User: The target is the ribosome silencing factor from Actinomycetota: MVTYLIMAEEKIKNLHNFFFESVIDILLVQKCTNIKAFEIENNSYFDVIIMCNVNSNTQMVSSIKKLKKLVKSKNKNFFSEGLDSSWALVEFEGVGIHFFTEEAREYYNLDDLFFDSNLMLQYG

The starting nanobody, numbered sequentially: QVQLVESGGGLVQPGGSLRLSCAASGFTFSDYSMNWYRQVPGQGLEWVTSIKEGGNIKYADSVKGRFTVSRDNPKSTVSLQMNSLKPEDTGVYYCMAFGLGRGGIMHWGQGTQVTVSS

Computed backbone of the complex, before any changes:
């Protein structure tokens, strides 16, 4: 497995102070793969979008539960949708996480939709 | 109740031009990136171009310089001007709206046929 980490500027450093390392650790422990984090500019809701692959609904739900626990432990708001589909979203503290099956992600070339965003981090 | 409707497809000779349009309803158009894909005979789905909510544009290498995408947020439409068409551009062209979050992530139209042939 090839792991590729690109550290972005101070924005990534600030995200580390708010959860980023713990969020990525949860995704990795939950065995989510093909994890990419994109820096989003000029958006009032998001500083970072993370895309990752899941292989099952059970894996996805478990991952989201652990993320919710982390976010709530810091007394922060957590939002999720799409839990019963091949594409789910969670949102907290300027971070959006999109969970996909590998099939959907490849078929729609979803990574290319972030062509104007900086790739901050990549695993898998 | 989200709806994307493509139009403007048809039969055209090599070297000709077509203008496709996509009319959107049922969501906040300005919050979405708008994307064109095509289903080419004998190949899978191919991304063609994206125009972001902020106006940034990217084209696939195969169409760069020949196709121009634009959006009209007040009218909730995205357009694709296709010039210097080649037989390889033949396919069903789909409009797709992609959102970063709330309100649904991805919405697809039904497609419009473009045929480039003598």

Model: All structures and binding outcomes here are computed, not measured.

User: How does G54R+L100Y fare? The binder's G54 has no steady contact, while its L100 meets target F46, I49 and F114 and makes a backbone hydrogen bond to H98.

Model: It ranks about level with the start, which remains the current lead. R54 reaches target N42 and Y100 keeps leucine's contacts, so this hydrophobic patch seems to accept a ring.

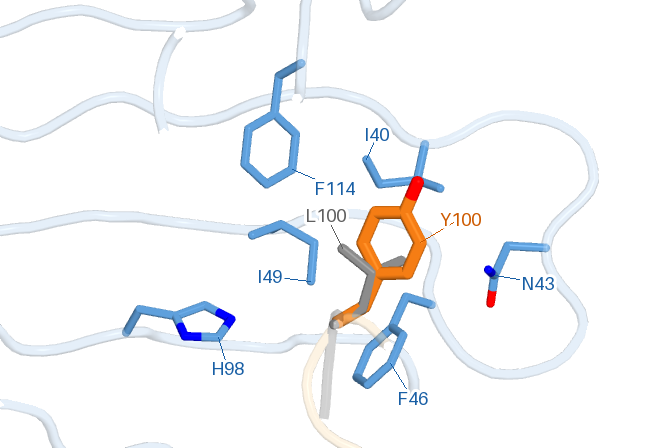
L100Y near target F46, I49, H98 and F114, with the old side chain gray, the new one orange and target residues blue. Each close-up shows one of several predicted models, with close polar atoms joined by dashes; the text counts only contacts that most of the models share.

User: What about K58Y+R102M? K58 rests on target F115, and R102 forms a salt bridge with target E91.

Model: The variant is a far poorer predicted binder, with no reliable placement. Methionine cannot form that salt bridge, but either mutation could be responsible.

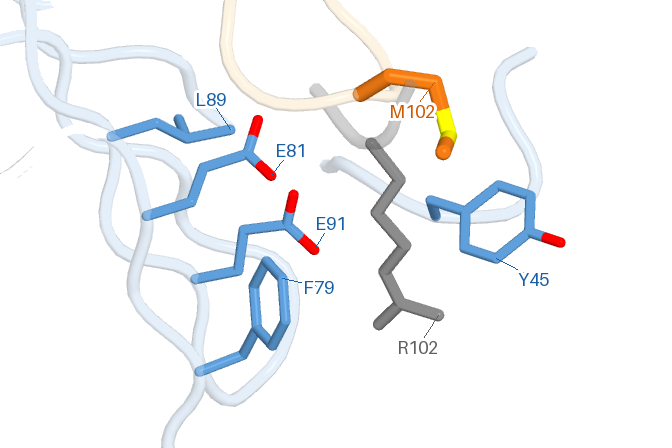
R102M laid onto the earlier design's pose, near target F79, E81 and E91.

User: I105 lies against target W87 and H98. What does I105T do?

Model: The calculation sees little difference, and the lead stays. Threonine keeps W87 but loses H98, suggesting that this contact is dispensable.

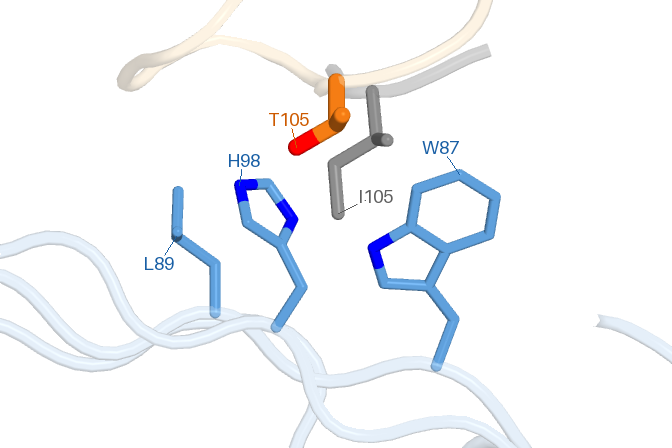
I105T with target W87, L89 and H98.

User: And N35A+R102K? N35 grazes target L113, and R102 pairs with target E91.

Model: It ranks worse, and its pose is uncertain. Lysine keeps the charge but may lack arginine's reach and hydrogen-bonding geometry, though N35A could also be the cause.

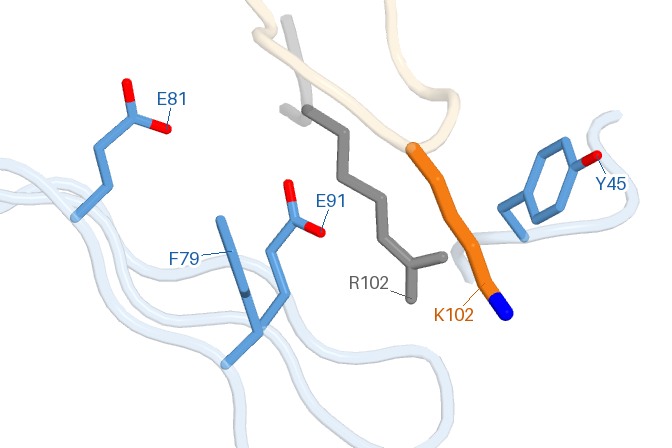
R102K with target F79, E81 and E91.

User: What does K58V do, given that K58 rests on target F115?

Model: It is expected to hurt greatly, leaving no dependable pose. Lysine's long, flexible chain may lie along the ring in a way that short, branched valine cannot.

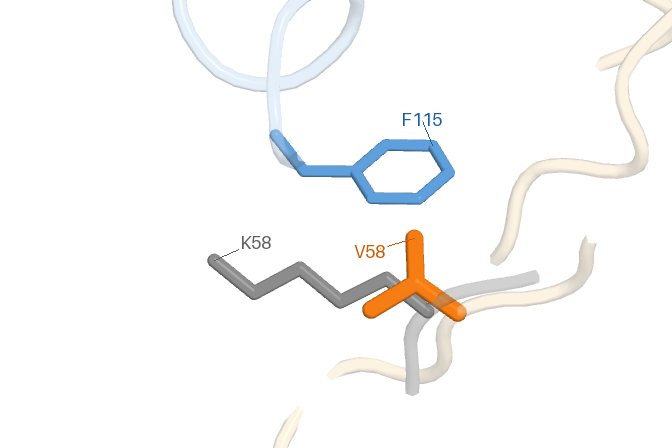
K58V beside target F115.

User: G99 only brushes target H98. How does G99D do?

Model: It underperforms in silico and has no settled position on the target. Such slight contact explains little, but CDR3 may need glycine's flexibility or resist a charge here.

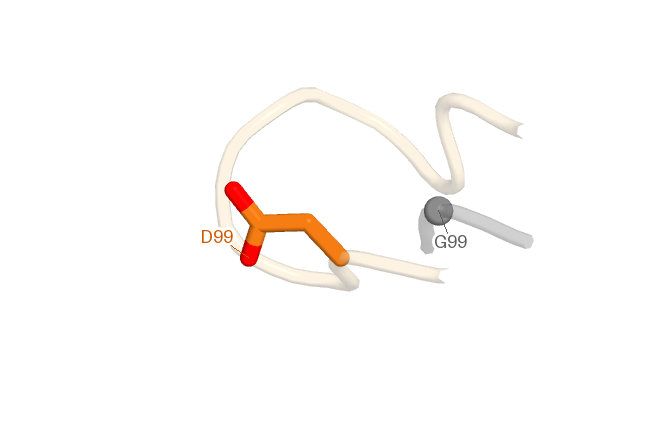
G99D, with no target residue close enough to draw.

User: What about N56R+G103P? N56 hydrogen-bonds to target D116, and G103 skims target E81.

Model: The calculation disfavors the pair and cannot place it reliably. Arginine might suit an acidic neighbor, but proline restricts the backbone and removes its hydrogen-bond donor. Their effects cannot be separated.

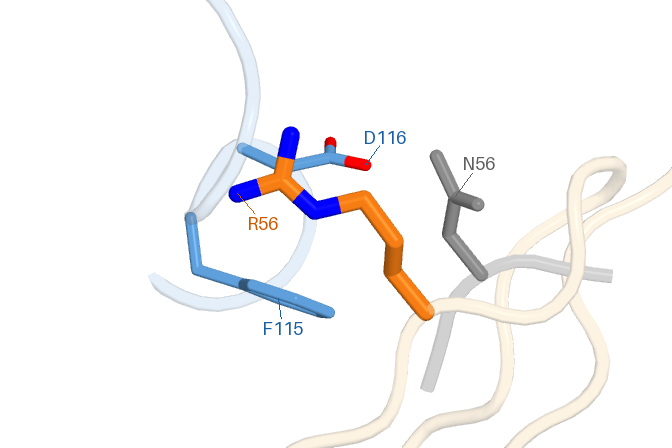
N56R near target F115 and D116.

User: And N56L, at that same hydrogen bond to target D116?

Model: The ranking is essentially unchanged, so the lead stays. Leucine settles against target F115 and D116, and binder M96 picks up target L113, perhaps offsetting the lost bond.

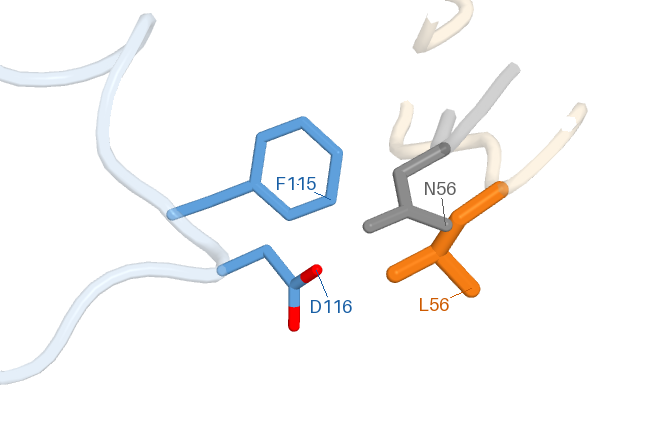
N56L near target F115 and D116.

User: How about G54Y+I57T? G54 has no steady partner, and I57 grazes target F115.

Model: This is a better predicted binder and becomes the current lead. Y54 lies against target D116 and hydrogen-bonds to it, although binder K52 loses its salt bridge there. T57 still only grazes F115. Tyrosine's ring and hydroxyl are a plausible explanation, but neither mutation is tested alone.

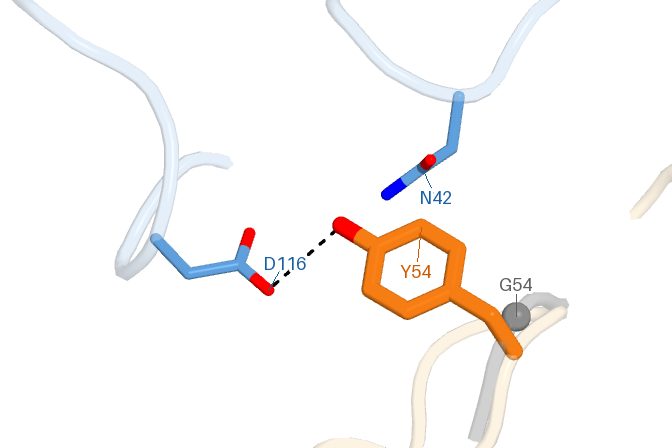
G54Y with target N42 and D116.

User: In this lead, I105 touches target W87, L89 and H98. What happens with I105P?

Model: It ranks far better and takes over as the current lead, keeping Y54 and T57. P105 sits against target W87 and F100. Meanwhile, binder F98 and M106 leave W87, and R102 stops packing against target E91 but keeps the salt bridge. Proline probably fits the aromatic rings while holding CDR3 in a favorable shape.

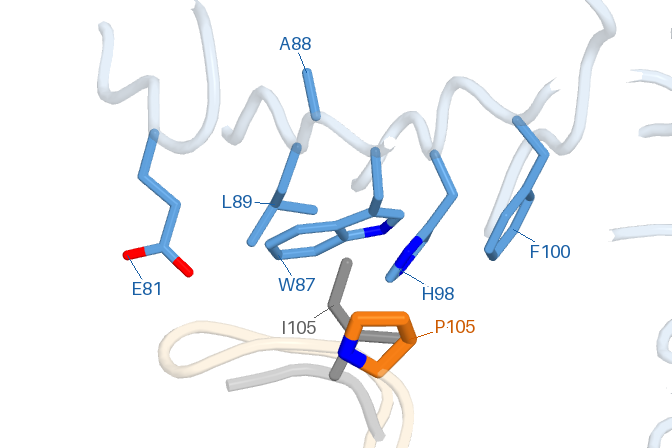
I105P among target W87, L89, H98 and F100.

User: What about G103S+P105A? G103's backbone now hydrogen-bonds to target E81, and P105 meets target W87 and F100.

Model: The variant is strongly disfavored by the calculation. S103 loses the hydrogen bond and A105 keeps only W87. The packing that binder F98, R102 and M106 lost with I105P returns, which suggests that loop shape matters more than those contacts. Either mutation could alter it.

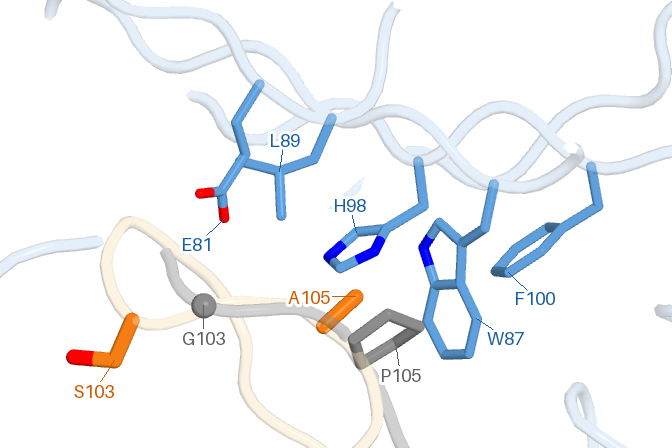
P105A and G103S near target E81, W87 and F100.

User: And Y54E+G104L? Y54 touches target N42 and hydrogen-bonds to D116, while G104's backbone bonds to target E81.

Model: It underperforms by a wide margin in silico. E54 puts a negative charge beside D116, a likely repulsion, and binder K52 stops packing there. L104 keeps its bond to E81, but binder L100 loses its bond to target H98 and R102 leaves target F79, so a disturbed CDR3 may contribute too.

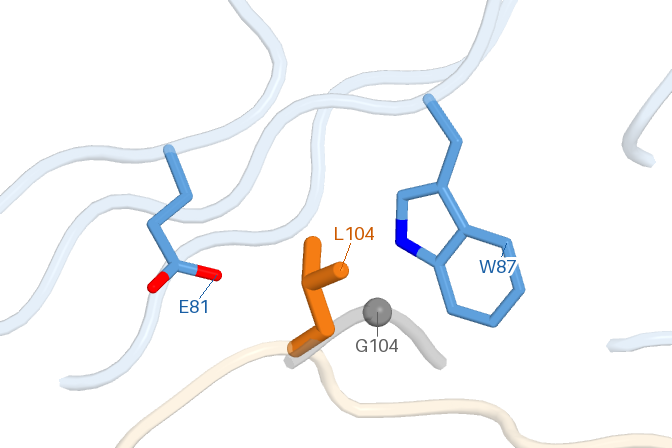
G104L near target E81 and W87.

User: R102 lies on target F79 and pairs with E91. What does R102Q do?

Model: Predicted binding is far poorer, with no trustworthy pose. Glutamine is shorter and neutral, so it cannot keep the salt bridge. This single mutation points to a need for arginine, consistent with the earlier methionine and lysine variants.

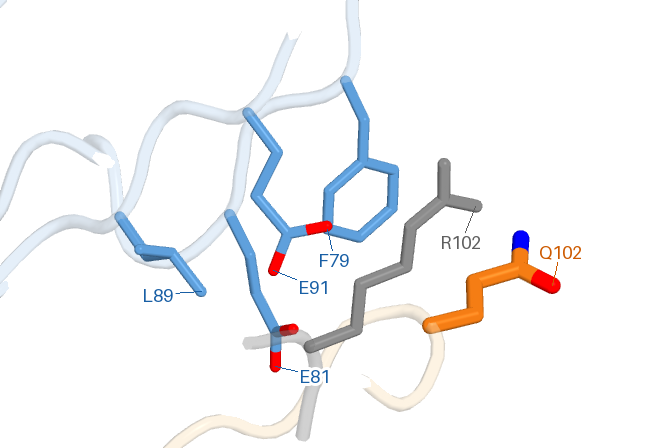
R102Q with target F79, E81 and E91.

User: G101 lightly brushes target F46, E81, W87, L89 and E91. How does G101L fare?

Model: It ranks far worse. Leucine finds target Y45, but binder L100 loses its backbone bond to target H98. Glycine probably lets the loop fit a space that a bulky side chain cannot.

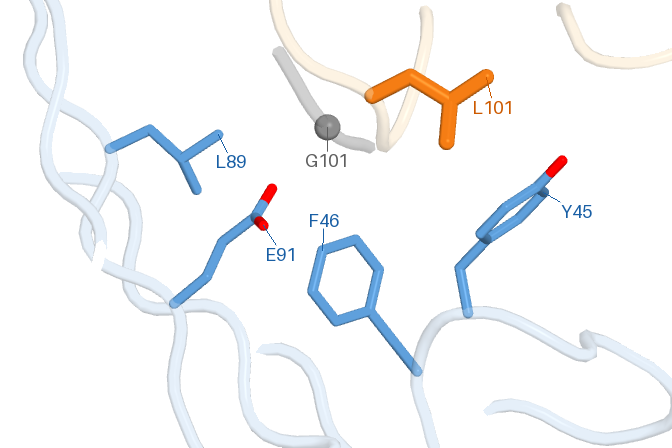
G101L near target Y45, F46, L89 and E91.

User: What about L100D+R102G? L100 meets target I40, F46, I49 and F114 and bonds to H98, while R102 engages target F79 and E91.

Model: The pair is expected to hurt severely, and no reliable pose emerges. Aspartate brings charge to a hydrophobic patch and glycine removes the salt bridge, so either might be enough.

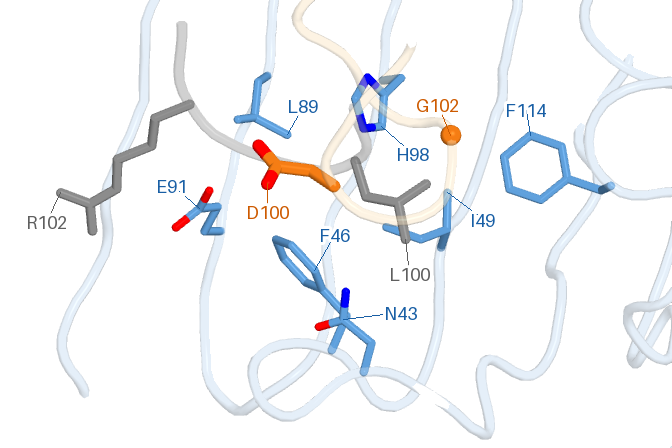
L100D and R102G laid onto the earlier design's pose, near target F46, I49, E91 and F114.

User: And L100I, in that same patch of target I40, F46, I49 and F114?

Model: It ties roughly with the current lead, which stays. Isoleucine loses I40 but keeps the rest, including the H98 bond, and binder R102 packs against target E91 again. Hydrophobic character seems to matter more here than exact shape.

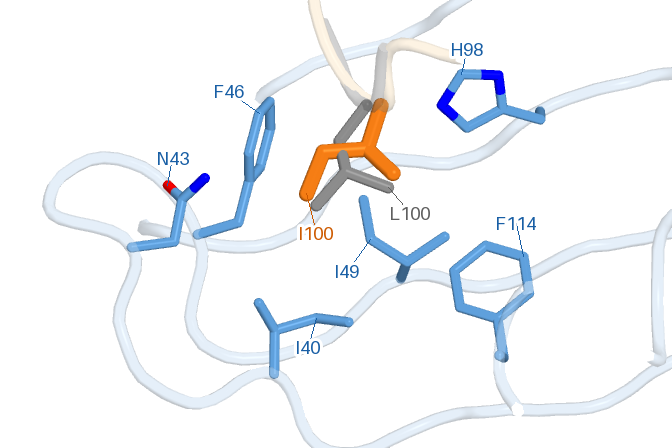
L100I among target I40, F46, I49, H98 and F114.

User: Which design is best overall, and what does this target want?

Model: The best carries G54Y+I57T+I105P and ranks far better than the start, with a confidently predicted interface: QVQLVESGGGLVQPGGSLRLSCAASGFTFSDYSMNWYRQVPGQGLEWVTSIKEYGNTKYADSVKGRFTVSRDNPKSTVSLQMNSLKPEDTGVYYCMAFGLGRGGPMHWGQGTQVTVSS

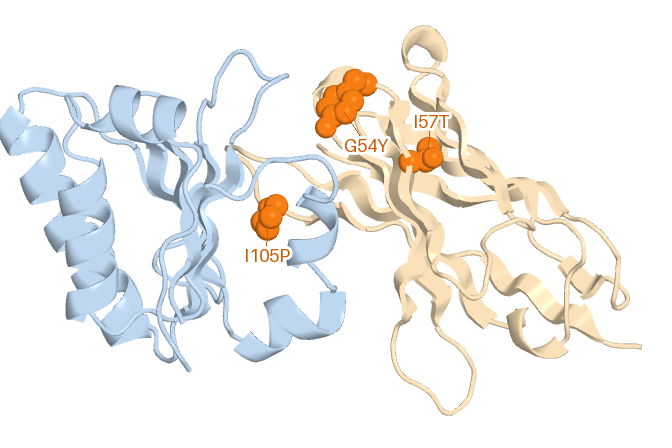
The final complex, with the target pale blue, the binder pale orange and side chains that differ from the start as orange spheres.

In CDR3, the predictions favor proline at 105 against target W87 and F100, arginine at 102 for target E91, and a hydrophobic residue at 100 for target F46, I49 and F114. They favor keeping glycine at 99 and 101, and probably at 103 and 104, whose backbones bond to target E81.

In CDR2, they favor lysine at 58 on target F115 and tyrosine at 54 by target D116, as tested together with T57. Position 56 accepts asparagine or leucine. The remaining anchors are never varied: binder K52 and F98 around target L113 to D116, and binder Y37, L45, M106 and W108 on target Y108.

The predictions argue against replacing R102 or K58 and against adding side chains at the CDR3 glycines. Less certainly, they disfavor acidic residues beside target D116 or in the hydrophobic patch.